Side-chain changes in a minibinder against a Rhodoferax phosphate-binding protein

The target was the phosphate ABC transporter substrate-binding protein from Rhodoferax sp.

Target sequence: MTCMSRICIGLLTSLLALGSGHADVFVIASSDAPLQMVDIKDVQSLYMGRRRALKVGGQVQATDLPRNHPLRELFYTQLTGMSVAQVNSYWARLLFSGQSTPPITMADESNMAAYLKRTPSALGYASGPPAPSSGLKVVMVLKSASDATQGNAP

Starting binder sequence: SRAMLYAMLRAILREMAKSRRIHREHKRQFGRYMRFLTRQLREALESGASEERIERIREKMRIAKRFFKNLVLSPEDTQRELGELWDMIARMLQ

Computed backbone of the complex, before any changes:
Amino acid sequence: MTCMSRICIGLLTSLLALGSGHADVFVIASSDAPLQMVDIKDVQSLYMGRRRALKVGGQVQATDLPRNHPLRELFYTQLTGMSVAQVNSYWARLLFSGQSTPPITMADESNMAAYLKRTPSALGYASGPPAPSSGLKVVMVLKSASDATQGNAP
Amino acid sequence: SRAMLYAMLRAILREMAKSRRIHREHKRQFGRYMRFLTRQLREALESGASEERIERIREKMRIAKRFFKNLVLSPEDTQRELGELWDMIARMLQ
């Protein structure tokens, strides 16, 4: 996404947000991960560098997408309410003060999925639920406010 | 309308200034951190620290360099893209 695309998308999103329900983000891990379901505050703490471990499963390696990826923008909006610029500035402060290391950036969703499949201690996200036999599982769903009332209705 | 187009031009100018300010702050933070890590590395080498300690410092330097490169990969791209948007809107006002 370019800066021009962000400006245009921002205007269009404002007009379309009234009817949109496409904002779910799926937090995923290896099927072999000891995690079953995670709390949003635990995911926030992992992705914002406040914790390196979950109460179940021990240390967790958070993974991320490139800074301009639209799914990354949606993920942090749903997870923290922060813009990509705010997330990037937050991590610059933590990293360049030596306090924490940001999530590992994958090239794209496919690269992230492949990494998660071979790394049971890793956590990531996707734009849709992984296939049942893919080697990945959903450990949390980040729902938009407009999707919260629909639940699991097909 | 012409008023809406002028408002968009002002918003572009604000985004360009914001982008330059953010880039300068990130560059200062990165520079301070890299100088700190360079001192840590020198001290570790001089004291005969373990290879694991030395490699951890070097890995931090690599992570910081990669993050800064990716973080600011777009300052020139951002200025170019905003300039292109500016030119497009300016043509509409003619």

All structures and binding effects described here were computed, and none was measured.

Trial 1 changed the binder by Phe67Leu, which greatly weakened predicted affinity. In the starting design, the incumbent at this point, Phe67 projected from the second helix and lay against target Trp91, Ala92, Leu95, Phe96 and Pro102. The leucine variant could not be placed reliably on the target. Leucine is hydrophobic too, so this largely nonpolar patch probably needed the size and flat face of an aromatic ring. The change was dropped.

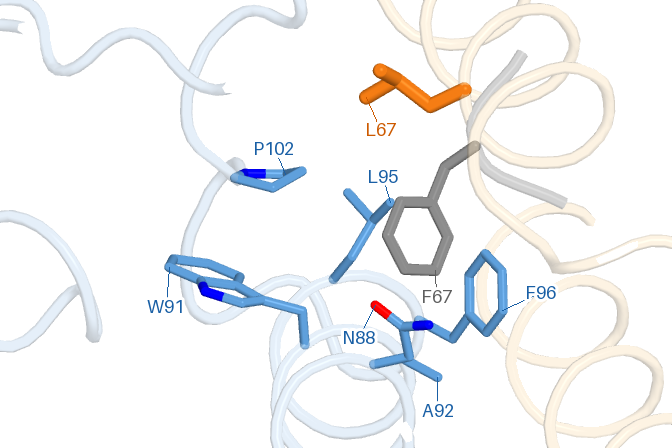
Phe67Leu is laid onto the earlier pose, with the old side chain gray, the new one orange, and target Asn88, Trp91, Ala92, Leu95, Phe96 and Pro102 blue. The close-ups each come from a single predicted structure, whose polar contacts are dashed; some don't hold up in repeat predictions, and the text doesn't count them.

In trial 2, according to the prediction, Phe67Thr made the binder far worse at holding the target. Again no dependable binding arrangement emerged. Threonine is short, branched and partly polar, and presumably could not cover the surface from target Trp91 to Pro102 as the ring had. Phe67 stayed.

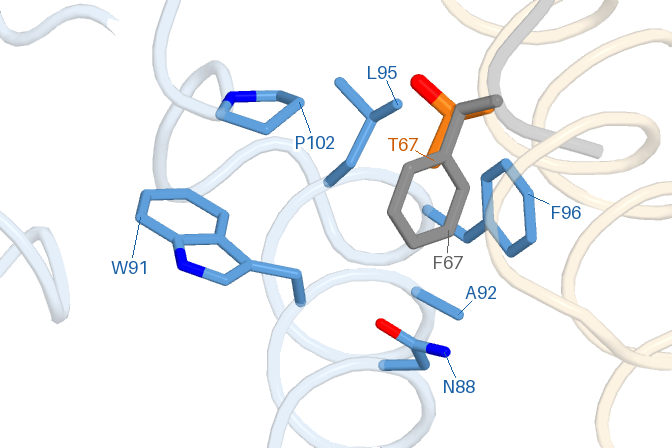
Phe67Thr is shown with target Asn88, Trp91, Ala92, Leu95, Phe96 and Pro102.

Trial 3 evaluated Ile22Thr with Gln29Leu, and the result was a tighter predicted binder than the incumbent. Both positions lay in the binder's first helix. Residue 22 only grazed target Ser89 before and after, while residue 29 rested against target Phe96 as either glutamine or leucine. The binder shifted on the target, but these contacts did not explain the gain, and neither change could be credited alone. Both were carried forward in the new incumbent.

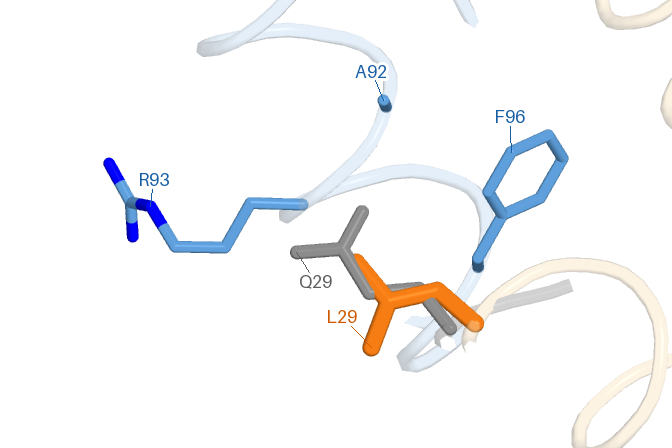
Gln29Leu is shown with target Ala92, Arg93 and Phe96.

Trial 4 concerned Tyr33Phe, which sharply lowered predicted affinity. Tyr33, in the binder's first helix, had leaned on target Phe96 and Gly98, and the variant had no trustworthy placement. Only a hydroxyl had been removed, which suggested that this group mattered, although no hydrogen bond to the target was seen that would explain why. Tyr33 was retained.

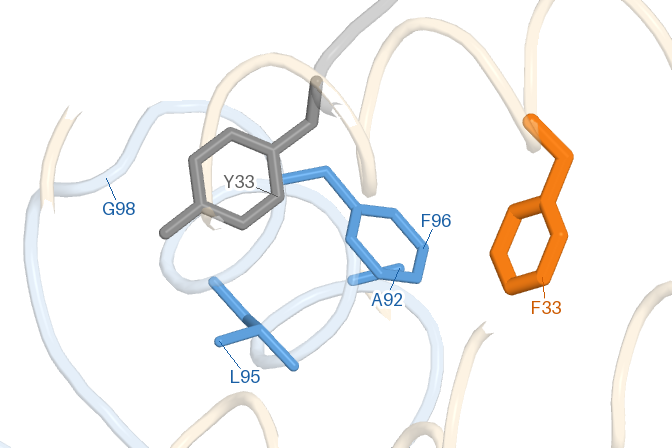
Tyr33Phe is laid onto the earlier pose beside target Ala92, Leu95, Phe96 and Gly98.

In trial 5, the prediction was that Ser74Asp made the binder better at holding the target. Ser74, in the second helix, had made no lasting contact. Aspartate formed a salt bridge with target Arg67 and a hydrogen bond to target Asn88, and in the shifted pose binder Asp77 also paired with that arginine. The gain plausibly came from a polar side chain able to engage target groups that serine had left unused. Asp74 joined the incumbent.

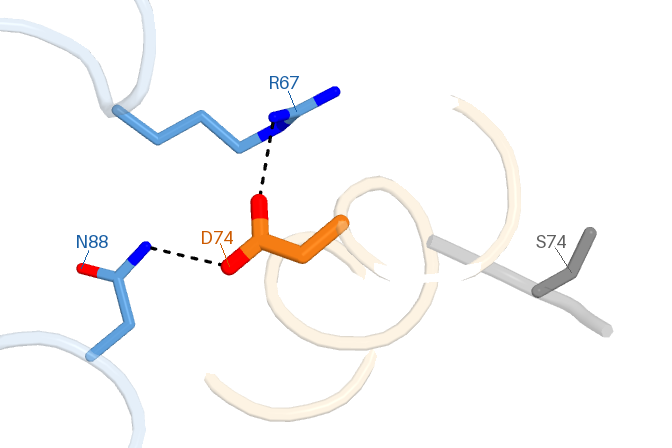
Ser74Asp is shown with target Arg67 and Asn88, with the old binder laid onto the new pose.

Under evaluation in trial 6 were Phe68Leu and Leu85Tyr, which gave a far looser predicted binder than the incumbent. In the binder's second helix, Phe68 had touched target Phe96, whereas Leu85 had no regular partner on the target. The variant could not be positioned with confidence. Losing a contact between aromatic rings was a reasonable explanation, but the larger side chain at 85 could also have contributed. Neither change was kept.

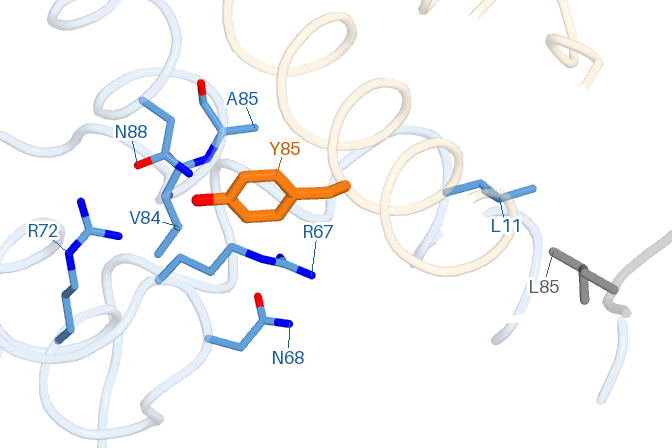
Leu85Tyr is laid onto the earlier pose, with target residues including Arg67, Val84, Ala85 and Asn88.

Trial 7 combined Phe67Tyr with Leu71Thr, and predicted affinity fell steeply. Binder Tyr67 kept most of the ring's contacts and added a hydrogen bond to the backbone of target Asn88, but no longer met target Phe96. Binder Thr71, a helical turn away, lay against target Asn88 as leucine had, and also against Arg67. Elsewhere, binder Leu73 lost contact with target Arg67, and binder Asp74 lost its hydrogen bond to target Asn88. These losses may have outweighed the new contacts, though this trial could not assign them to either change. The incumbent stood.

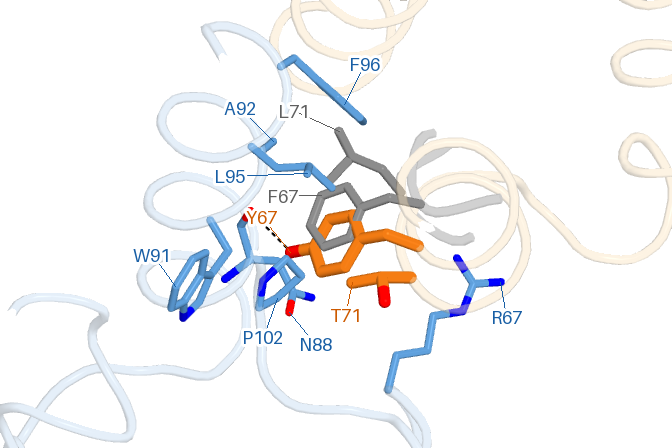
Phe67Tyr and Leu71Thr are shown with target residues including Arg67, Asn88, Trp91 and Phe96.

In trial 8, Phe30Met was predicted to make the binder much worse at holding the target. Phe30 had reached from the first helix to target Phe96, and with methionine there was no credible model of the complex. A flexible hydrophobic chain was apparently a poor substitute for a rigid ring against this aromatic partner. Phe30 remained.

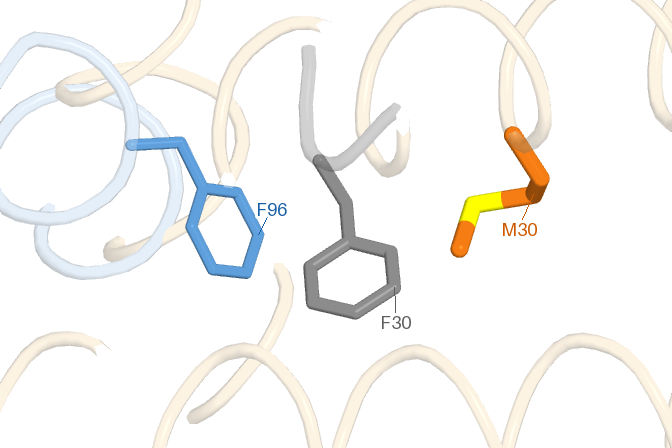
Phe30Met is laid onto the earlier pose beside target Phe96.

Trial 9 examined Ala64Phe with Asp74Ser, and the modelled binding was far looser than the incumbent's. Binder Ala64, in the second helix, had sat against target Phe96, while Asp74 had engaged target Arg67 and Asn88. No reliable pose was found for the variant. A bulky ring may have crowded a space suited to a methyl group, but the aspartate was removed at the same time, so the effects were not separated. Both changes were discarded.

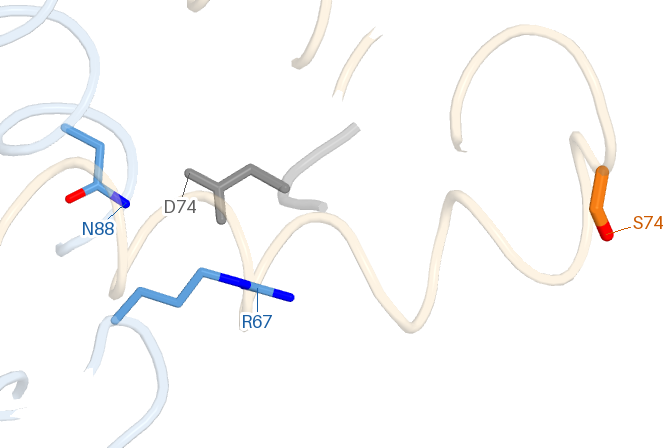
Asp74Ser is laid onto the earlier pose beside target Arg67 and Asn88.

Trial 10 concerned Tyr6Arg, which left predicted affinity about where it was. Residue 6, early in the binder's first helix, had no persistent contact with the target in either form. Although the pose moved, that lack of contact probably explained why a charged side chain could replace an aromatic one. The change was not adopted.

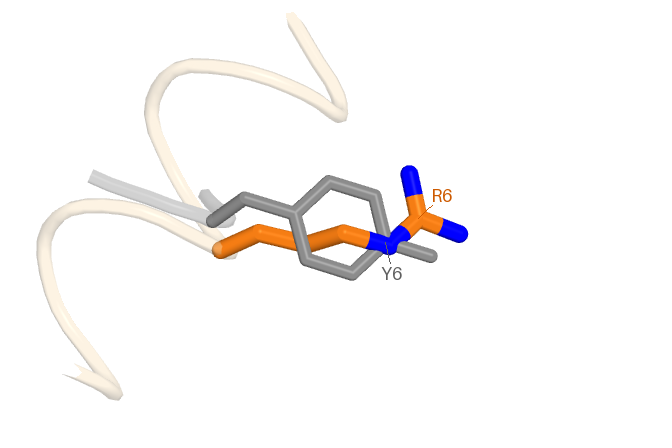
Tyr6Arg is shown with no target residue near enough to be drawn.

In trial 11, according to the prediction, Tyr6Arg with Asp74Ser made the binder worse at holding the target. Arg6 again stayed out of the interface, while Ser74 gave up the salt bridge to target Arg67 and the hydrogen bond to target Asn88. As the binder shifted, its Leu73 left target Arg67, and its Asn70 gained a backbone hydrogen bond with that arginine. Since Tyr6Arg alone had been about neutral, Asp74Ser was the likely cause, in agreement with trial 5. The larger drop in trial 9 then suggested that Ala64Phe had carried a cost of its own. The incumbent was unchanged.

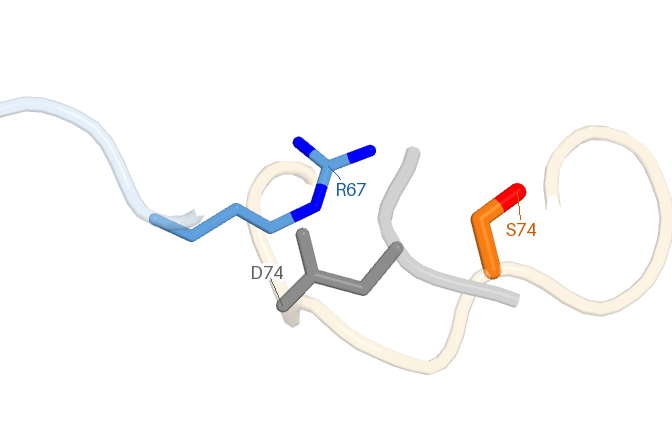
Asp74Ser is shown with target Arg67, with the old binder laid onto the new pose.

Trial 12 evaluated Met88Ala, and the result was predicted to bind about as tightly as the incumbent. Binder position 88, late in the second helix, did not consistently touch the target with either side chain. A salt bridge appeared between binder Glu25 and target Arg93 without evident benefit, so an added contact did not guarantee a gain. Met88 was kept.

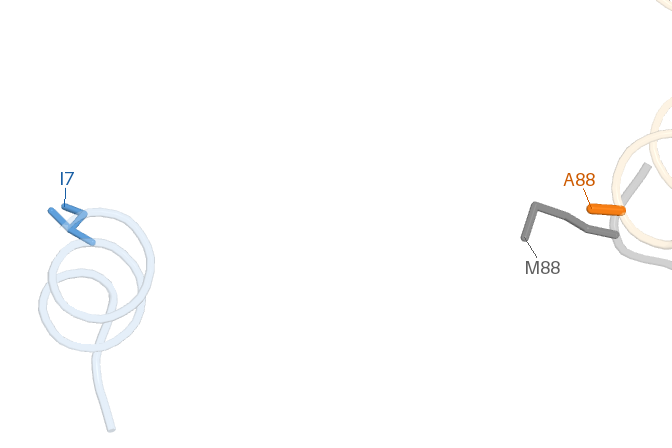
Met88Ala is shown with target Ile7.

Trial 13 paired Leu29Gln with Pro75Phe, which improved predicted affinity. Binder Leu29 had touched target Arg93 and Phe96, and the restored glutamine kept only Phe96. Binder position 75 had no stable target contact before or after. The pose shifted, however, bringing binder Asn70 against target Arg67 and binder Leu71 against target Phe96. Proline lacks the backbone hydrogen used in helical hydrogen bonding, so replacing it may have let the second helix settle more favorably, although neither change was tested alone. Both entered the incumbent, which also showed that leucine was not required at 29.

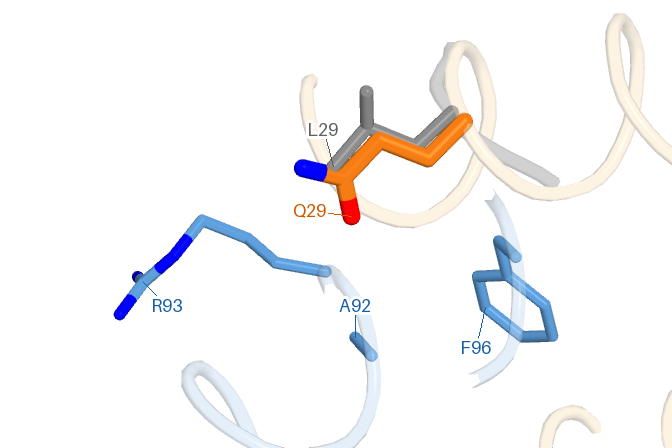
Leu29Gln is shown with target Ala92, Arg93 and Phe96.

In trial 14, Ile12Val with Phe67Tyr was predicted to make the binder about as good at holding the target as before. Binder residue 12, in the first helix, stayed outside the interface. In a shifted pose, Tyr67 kept the contacts with target Trp91, Ala92, Leu95 and Pro102, lost Phe96, and met Asn88 through a hydrogen bond to its backbone. Keeping an aromatic ring seemed sufficient here. This cast suspicion on Leu71Thr in trial 7, though the surrounding sequence differed between the trials. Neither change was carried forward.

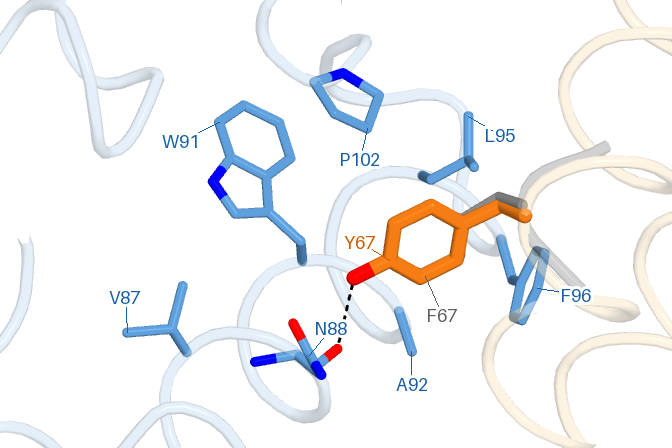
Phe67Tyr is shown with target residues including Asn88, Trp91, Ala92, Leu95, Phe96 and Pro102.

Under evaluation in trial 15 were Leu73Phe and Asp74Asn, and the computed binding was about as tight as the incumbent's. The pose moved, but binder Phe73 lay against target Arg67 as leucine had. Binder Asn74 made a hydrogen bond to that arginine in place of the salt bridge and lost the bond to target Asn88. A neutral polar group may therefore have been enough, or the larger ring at 73 may have offset a loss. The incumbent was retained.

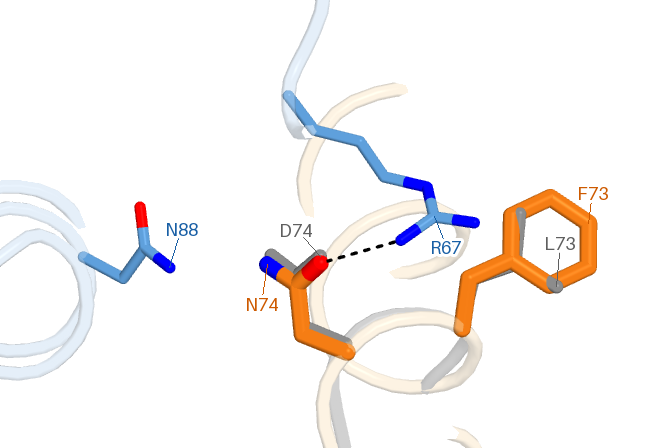
Asp74Asn and Leu73Phe are shown with target Arg67 and Asn88.

The best design overall came from trial 13. It differed from the start by Ile22Thr, Ser74Asp and Pro75Phe, had a confidently modelled interface, and was predicted to bind far better than the starting binder.

Final binder sequence: SRAMLYAMLRAILREMAKSRRTHREHKRQFGRYMRFLTRQLREALESGASEERIERIREKMRIAKRFFKNLVLDFEDTQRELGELWDMIARMLQ

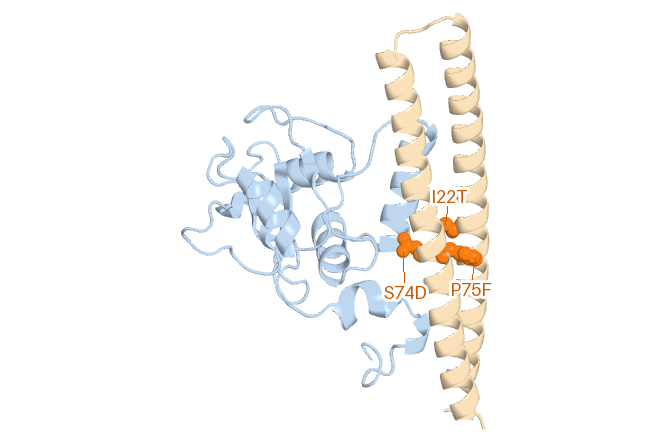
The whole final complex is shown with the target pale blue, the binder pale orange, and the side chains that differ from the start as orange spheres.

Taken together, the predictions favored aromatic side chains around the target's hydrophobic patch. Binder position 67 needed a ring against target Trp91, Ala92, Leu95 and Pro102, with phenylalanine retained and tyrosine tolerated in one setting. Binder Phe30, Tyr33 and Phe68 gathered around target Phe96, alongside a small Ala64 and the hydrophobic Leu71. At target Arg67 and Asn88, the predictions favored aspartate over serine at binder position 74, supported by Asp77 and a hydrophobic residue at 73, while asparagine was tolerated at 74 when paired with Phe73. Binder Thr22 and Phe75 belonged to favorable pairs of changes, though their separate contributions were unknown.

The predictions argued against nonaromatic replacements at binder position 67, methionine at 30, removal of the Tyr33 hydroxyl and serine at 74. Less certainly, because each came with another change, they also disfavored bulk at 64, leucine at 68 and threonine at 71. Changes away from the contact surface at binder positions 6, 12 and 88 offered no evident predicted gain.